# Substitutions in a minibinder against a sigma-70 factor

The target is an RNA polymerase sigma factor of the sigma-70 family from Actinomycetes, or possibly one domain of it.

Target sequence: MSDTEPGAAADPATRVFMDNRELLFSIVYNMLGSVADTDDVLQETWLGWASRYRQPDTEPIENPRGYLVRIGVNQALARQAAVRRRRETYVGPWLPEPLATGDDTADRGAGSELVSMALLVVLESLSPLERAVFVLHDVFGYSYAEIAGTLARRPATIRQLGHRAREHVQARPPGSVRTRTFSGT

Starting binder sequence: PSKEERRFRRFILKFNELDEIALEAWQSGGDISELEKEYEKALKELIEIDPEKKAFIKIYKVLYELVFER

Structure prediction before any mutation:
């Protein structure tokens, strides 16, 4: 962060976005399961943020983090059908997309492109909306009321989705699980 | 490679170890109590390497709950 405080390369709009980039990446990646699509969402979110922030006749955004999360999550939801269609040709849960091909440190920031393949596998049984609610609530600690605002849904609906999402994850056994059969030999 | 880069490499290695343990446990139909102990140890080590990676640490705490707490 120290290199971004001088005004040379990091104006205020850039600093705000970069302060939230890791959070946005983590949320969106847990929704999409694709590094490339996550990068596209982040780029679209950045372009909208920079354009909105720098317009001389617009009011300042009071909650920049909330604004960015809302844009990123809704972009991710809009993409999920297309991402899932491409994933139908994907071979098994252990073939994740490679991490970004850029430099080790230049575009990645500290850990912003790290992804848990195990969590992606565990979450694969959830519908797009269930997954968004679970990720926002159970992983990132948003209240159901905050999620309802983000997704433009009623809080009661979001609570039911959250409960069902957790039930679905906990009820889905691992690949070879279920009652182990008694081995006679 | 800077100190920050070496710390990041150590973090990635531990990160991958946690993923492997969780996936093995998730796919197992048998006793996973030893995997649980390995996971807990690896998670403590992950936190010690870079406690500032809070979002990723949180992911592995949630993953622990999903895989080992039922």
């Amino acid at each position: 962060m120290s290199d971004t405080e001088p005004g040379a390369a990091a104006d205020p709009a850039t600093r705000v976005f970069m302060d939230n980039r890791e959070l946005l990446f983590s949320i969106v990646y847990n929704m999409l399961g694709s590094v490339a699509d996550t990068d596209d969402v982040l780029q679209e979110t950045w372009l909208g943020w920079a354009s909105r922030y720098r317009q001389p006749d617009t009011e300042p955004i009071e909650n920049p983090r909330g604004y960015l999360v809302r844009i990123g999550v809704n972009q991710a939801l809009a993409r999920q059908a297309a991402v899932r269609r491409r994933r139908e040709t994907y071979v098994g849960p252990w073939l994740p997309e490679p991490l970004a091909t850029g430099d080790d440190t230049a575009d990645r920031g500290a850990g912003s492109e790290l992804v848990s393949m195990a969590l992606l596998v565990v979450l694969e049984s959830l519908s797009p909306l269930e997954r968004a609610v679970f990720v926002l609530h159970d992983v990132f600690g948003y209240s159901y009321a905050e999620i309802a605002g983000t997704l433009a849904r009623r809080p009661a609906t979001i609570r039911q989705l959250g409960h069902r999402a957790r039930e679905h994850v906990q009820a889905r056994p691992p690949g070879s699980v279920r009652t182990r059969t008694f081995s006679g030999t | 490679p800077s100190k920050e880069e070496r710390r990041f490499r150590r973090f990635i290695l531990k990160f991958n170890e946690l993923d492997e343990i969780a996936l093995e446990a998730w796919q197992s139909g048998g006793d996973i109590s030893e995997l649980e102990k390995e996971y807990e140890k690896a998670l403590k080590e992950l936190i010690e390497i870079d406690p500032e990676k809070k979002a990723f640490i949180k992911i592995y705490k949630v993953l622990y709950e999903l895989v080992f707490e039922r």

All structures and outcomes here are computed predictions rather than measurements, and real binding may differ.

## Round 1

Is a binder carrying Phe8 to Gln, Asp19 to Tyr and Glu65 to Arg predicted to improve on the starting design, which is the first parent?

Result: No, it is a step backward, and the model finds no reliable placement for it. In the parent, Phe8 lies against target Leu114, Asp19 hydrogen bonds to target Ser116 and the Met117 backbone, and Glu65 forms a salt bridge with target Arg166. The substitutions remove an aromatic ring, replace a compact carboxylate with a bulky side chain, and reverse a charge. Any of them could be responsible, and none is kept.

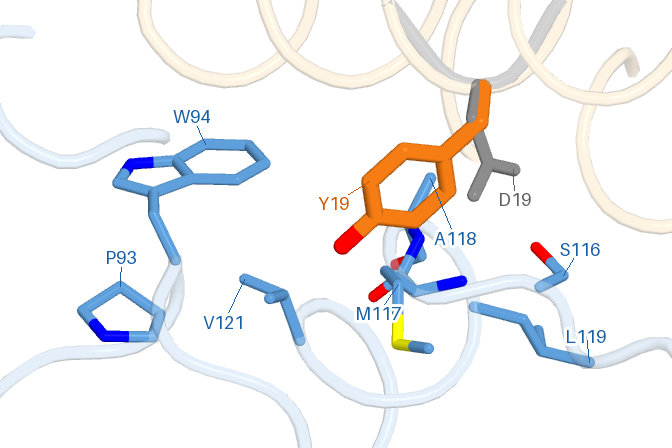
Asp19 to Tyr, laid onto the parent's pose, with the old side chain gray, the new one orange, and target residues including Ser116, Met117 and Ala118 blue. Dashes in these pictures mark polar contacts in a single prediction; some don't hold up in repeat predictions, and the text doesn't count them.

## Round 2

True or false: Phe15 to Pro would raise the binder's predicted affinity.

Result: False; predicted affinity goes down, and the parent stays. Phe15, in helix 1, covers target Leu114 and Val115, whereas the variant has no dependable bound structure. Proline removes the aromatic ring and lacks the backbone NH that a helix uses for hydrogen bonding, so it may also distort the helix.

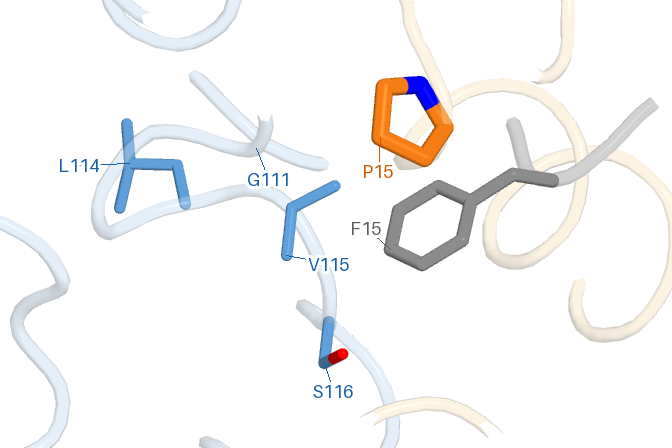
Phe15 to Pro, with target Leu114, Val115 and Ser116.

## Round 3

What would you expect Ala25 to Lys and Lys58 to Arg to do to binding strength, if anything?

Result: They are predicted to weaken it, and both are dropped. In the parent, Ala25 in helix 1 has no lasting contact with the target, and Lys58 in helix 3 only grazes target Asp138 and Val139. The variant cannot be placed reliably, and these sparse contacts do not explain why.

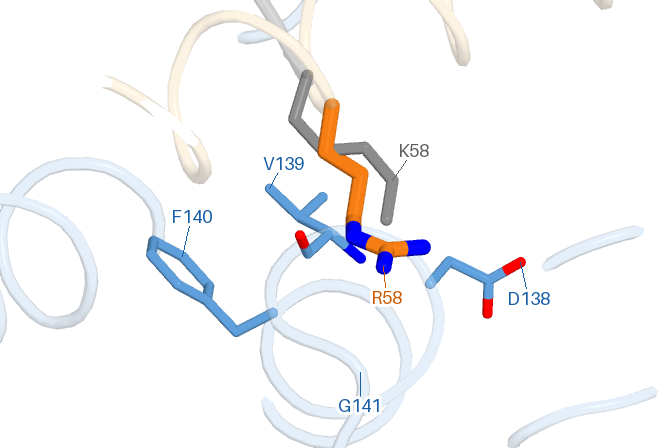
Lys58 to Arg, with target Asp138, Val139 and Phe140.

## Round 4

Does combining Phe8 to Asn, Phe15 to Met and Ala55 to Trp hurt predicted binding?

Result: No, it helps, and this variant becomes the parent. In helix 1, Asn8 gives up the contact with target Leu114, while Met15 keeps Leu114 but loses Val115. In helix 3, Trp55 reaches target Phe140, where alanine had no stable partner. Binder Asp19 also settles against target Met117. The new aromatic contact may outweigh the losses, but the three effects cannot be separated.

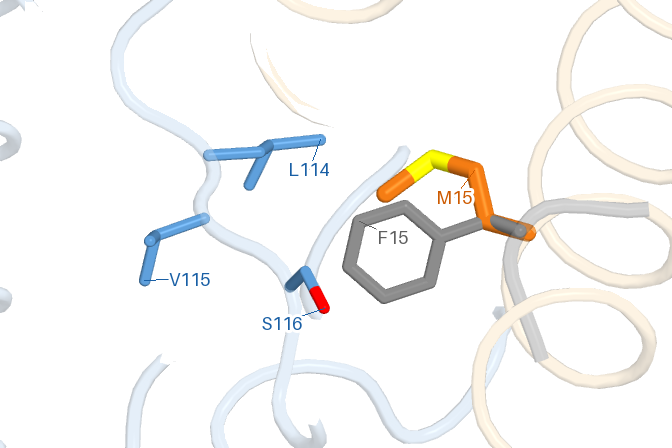
Phe15 to Met, with target Leu114, Val115 and Ser116.

## Round 5

Is the Asp19 to Lys variant predicted to be an improvement on the parent?

Result: No, it is a large step backward, and Asp19 stays. From helix 1, the aspartate nestles against target Ser116, Met117 and Ala118, hydrogen bonding to the serine and the Met117 backbone. With lysine, no trustworthy complex emerges. A target helix begins here, and the exposed NH groups at a helix start generally welcome a negative charge. A long, positive side chain probably cannot fill that role.

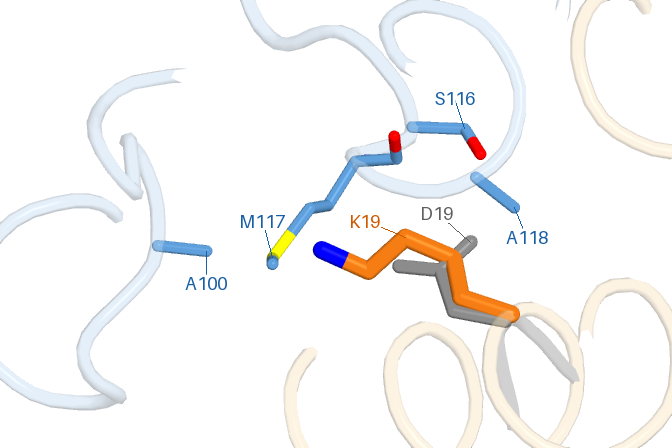
Asp19 to Lys, laid onto the parent's pose, with target Ser116, Met117 and Ala118.

## Round 6

True or false: Ile12 to Val would boost computed affinity for the target.

Result: False; computed affinity stays about level, and the parent is unchanged. Ile12, in helix 1, has no persistent target contact in this parent. The shorter valine just brushes target Glu113, and binder Asp19 loses its packing against target Met117. Trimming a side chain that contributes so little plausibly costs little.

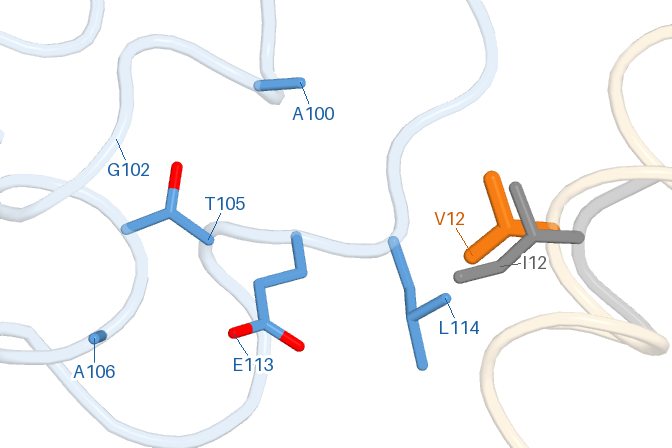
Ile12 to Val, with target residues including Glu113 and Leu114.

## Round 7

What effect, if any, should Glu69 to Gln have on modelled binding?

Result: Probably none, and Glu69 is retained. This loop residue near the binder's C-terminus only skims target Gln170, whether as acid or amide. Its charge appears to matter little to the interface.

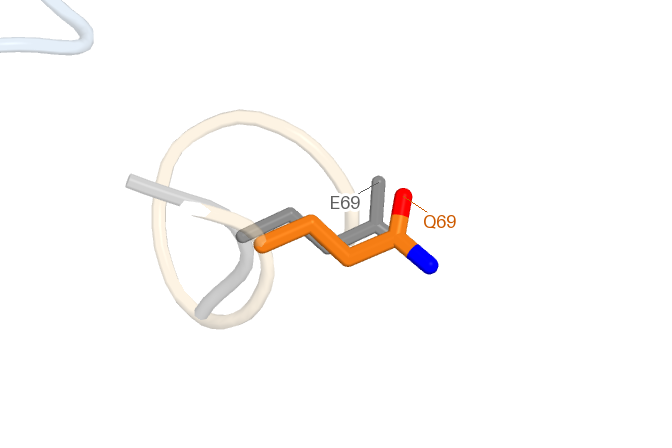
Glu69 to Gln, with no target residue near enough to be drawn.

## Round 8

Is Leu66 to Tyr expected to hurt binding?

Result: Yes, predicted binding suffers, so Leu66 stays. The leucine, in helix 3, rests against target Phe134 and Val169. Tyrosine keeps both, reaches target Asp138 and Arg166, and hydrogen bonds to Asp138. The added contacts do not account for the decline. One possibility is that a rigid ring with a polar tip fits this partly hydrophobic site poorly.

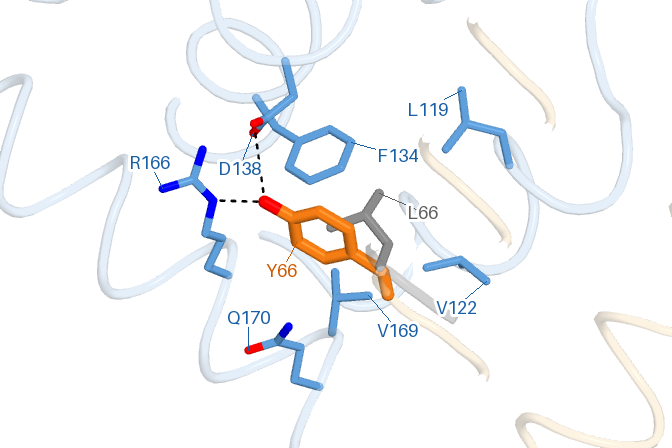
Leu66 to Tyr, with target Phe134, Asp138, Arg166 and Val169.

## Round 9

Does the model favor the Leu66 to Met variant over the parent?

Result: No, they are roughly equal, and the parent stands. Methionine preserves the contacts with target Phe134 and Val169 and adds Arg166. Elsewhere, binder Ile12 meets target Thr101 and binder Trp26 meets target Ser125, without evident benefit. Together with round 8, this suggests that the site accepts a flexible, nonpolar side chain of about leucine's size more readily than a larger ring.

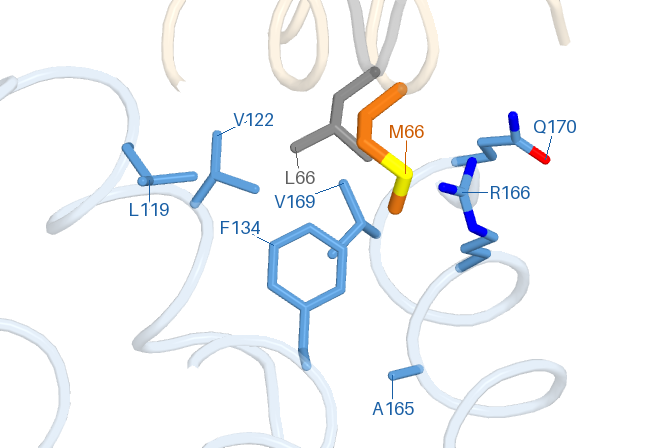
Leu66 to Met, with target Phe134, Arg166 and Val169.

## Round 10

True or false: Ile12 to Ser together with Gln27 to Tyr would increase predicted affinity.

Result: True, predicted affinity goes up, and both helix 1 substitutions are carried forward. Gln27 has only glancing contact with target Arg172, Val177 and Thr179, whereas Tyr27 lies against target Val121. Ser12 lightly touches target Glu113, where isoleucine had no stable partner.

The binder also shifts, bringing its Ile59 onto target Val139 and its Leu66 onto target Val122, while Asp19 loses its packing against target Met117. Better hydrophobic coverage is a plausible reason for the gain, although neither substitution is tested alone.

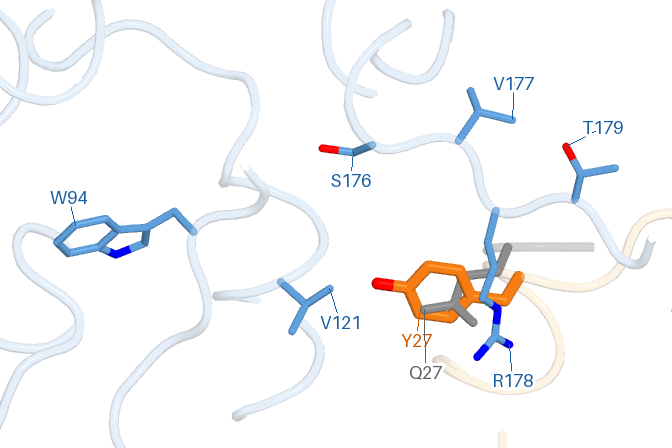
Gln27 to Tyr, with target residues including Val121, Val177 and Thr179.

## Round 11

How would you expect Ser12 to Met and Val62 to Glu to affect binding strength, if at all?

Result: They are predicted to weaken it, and neither is kept. Met12 trades a faint contact with target Glu113 for packing against Leu114. In helix 3, Glu62 retains valine's contact with target Phe134 and forms a salt bridge with Arg166, but it also sits close to the target's negative Asp138. Repulsion and the cost of partly burying a charge may outweigh the bridge, though Met12 could share the blame.

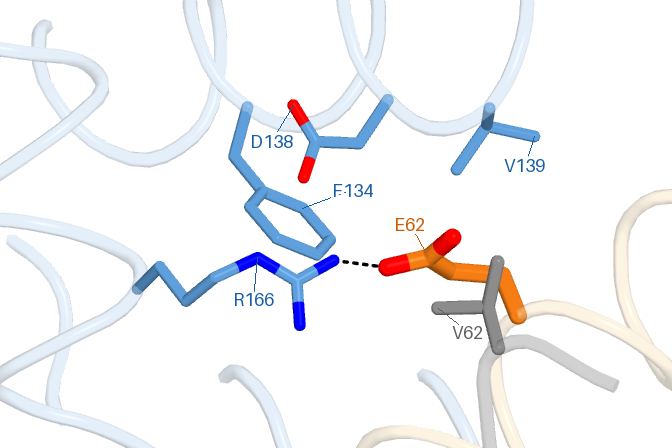
Val62 to Glu, with target Phe134, Asp138, Val139 and Arg166.

## Round 12

Would Asp19 to Thr harm binding in the model?

Result: Yes, modelled binding suffers greatly, and the parent stays. Threonine still touches target Ala118 but loses the hydrogen bonds to Ser116 and the Met117 backbone. The binder moves, and its Ile59 leaves target Val139. Since both lysine and the small, polar threonine fare so badly, the site seems to depend on the charge and geometry of aspartate.

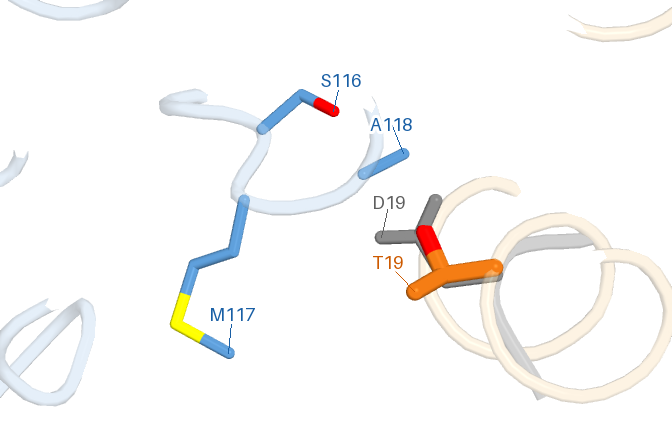
Asp19 to Thr, with target Ser116, Met117 and Ala118.

## Round 13

Is Trp26 to Tyr predicted to improve on the parent?

Result: No, it is a step backward, and Trp26 remains. Either ring at this helix 1 position contacts target Val122 and Arg172, and tyrosine adds Pro173. However, binder Leu66 loses its contact with target Val122. The larger indole may support the packing around that valine better.

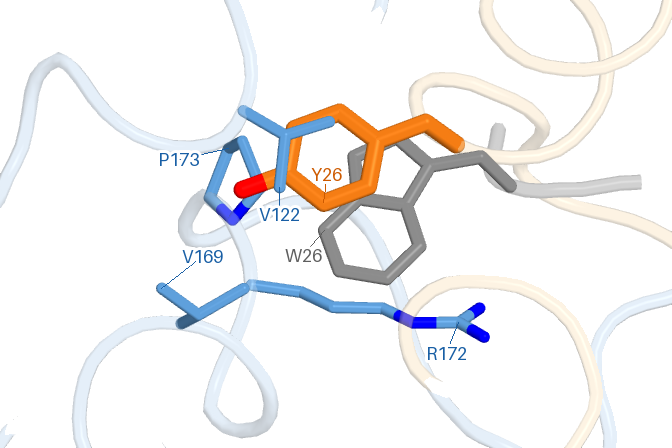
Trp26 to Tyr, with target Val122, Val169, Arg172 and Pro173.

## Round 14

True or false: Glu5 to Trp with Arg9 to Asn would boost expected affinity.

Result: False; expected affinity stays about level, and the pair is not carried forward. Neither original residue, early in helix 1, engages the target consistently, and nor does Asn9. Trp5 leans on target Ala106 and hydrogen bonds to its backbone. This contact lies outside the main site, which may be why the pair brings no net gain.

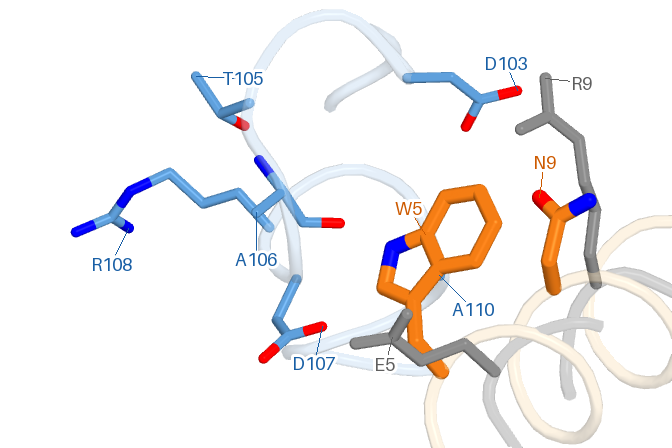
Glu5 to Trp and Arg9 to Asn, with target residues including Thr105, Ala106 and Asp107.

## Round 15

What, if anything, would you expect Trp55 to Gln to do to the strength of binding?

Result: It is predicted to strengthen it, and the variant becomes the parent. Trp55 rests on target Phe140, whereas Gln55 lies against target Leu114 and hydrogen bonds to the Val139 backbone. Binder Ile59 also gains target Leu114, while binder Arg70 loses its packing against target Gln170. A slimmer amide probably suits this spot by satisfying a backbone group and letting its neighbors approach. The gain in round 4 therefore does not make tryptophan the best residue here.

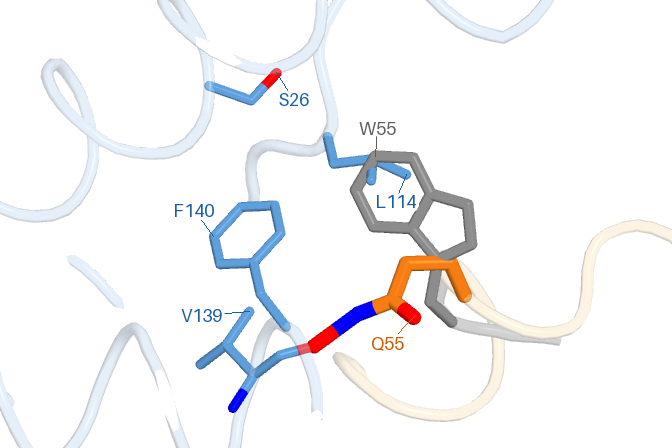
Trp55 to Gln, with target Leu114, Val139 and Phe140.

## Round 16

Does Phe56 to Ala hurt predicted binding to the target?

Result: No, it helps, and the substitution is kept. Phe56, in helix 3, presses against target Glu113 and Leu114, while alanine scarcely reaches Glu113. The gains appear elsewhere: binder Met15 meets target Glu113, Asp19 adds a hydrogen bond to the target's Ala118 backbone, and Arg70 regains target Gln170. Removing the bulky ring may let the rest of the binder seat more closely.

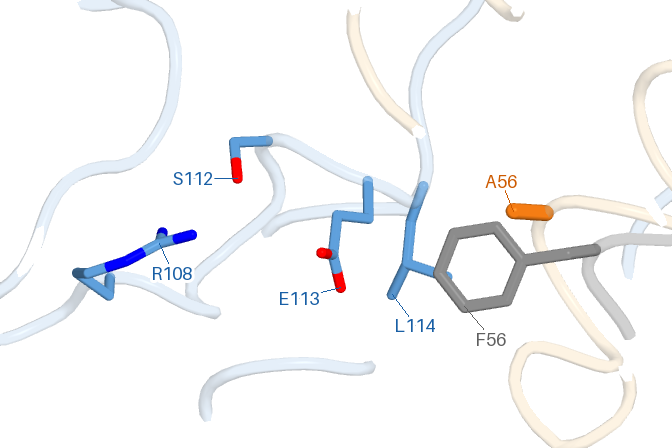
Phe56 to Ala, with target Ser112, Glu113 and Leu114.

## The best design and what the target favors

The round 16 variant is the best overall, with a confidently modelled interface and far better predicted binding than the start. Its net substitutions are Phe8 to Asn, Ile12 to Ser, Phe15 to Met, Gln27 to Tyr, Ala55 to Gln and Phe56 to Ala.

Final binder sequence: PSKEERRNRRFSLKMNELDEIALEAWYSGGDISELEKEYEKALKELIEIDPEKKQAIKIYKVLYELVFER

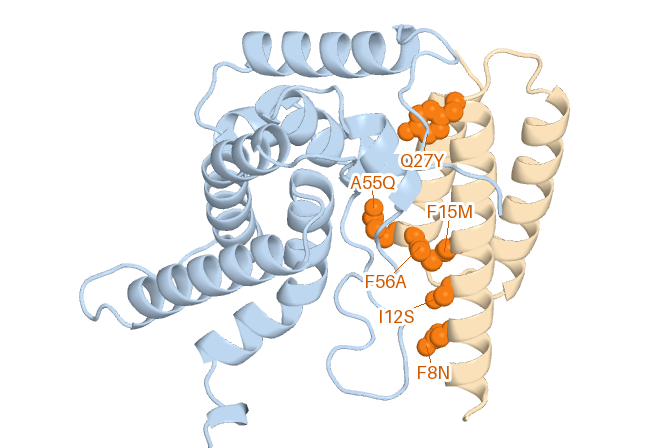
The final complex, with the target pale blue, the binder pale orange, and side chains that differ from the start as orange spheres.

Above all, the predictions favor aspartate at binder position 19, hydrogen bonding to target Ser116 and the backbone of Met117 and Ala118. Beside it they favor a broad hydrophobic face. Binder Leu23, Trp26 and Tyr27 cover target Ala118, Val121 and Val122, while binder Ile59, Val62, Leu63 and Leu66 cover a patch including target Leu114, Leu119, Phe134, Val139 and Val169. Position 26 does better with tryptophan than tyrosine, and position 66 takes leucine or methionine.

Near the target's Glu113 and Leu114 loop, the predictions prefer less bulk, with a hydrogen-bonding glutamine at binder position 55 and alanine at 56. Binder Lys53 and Glu65 form salt bridges with target Glu113 and Arg166, and binder Arg70 hydrogen bonds to the target's Gln170 backbone, though none of these is tested alone.

The predictions argue against lysine or threonine at binder position 19, proline at 15, tyrosine at 66 and, less certainly, a negative charge at 62 beside target Asp138. Extra contacts are not enough in themselves: the model appears to favor side chains that let Asp19 and the hydrophobic face sit well together.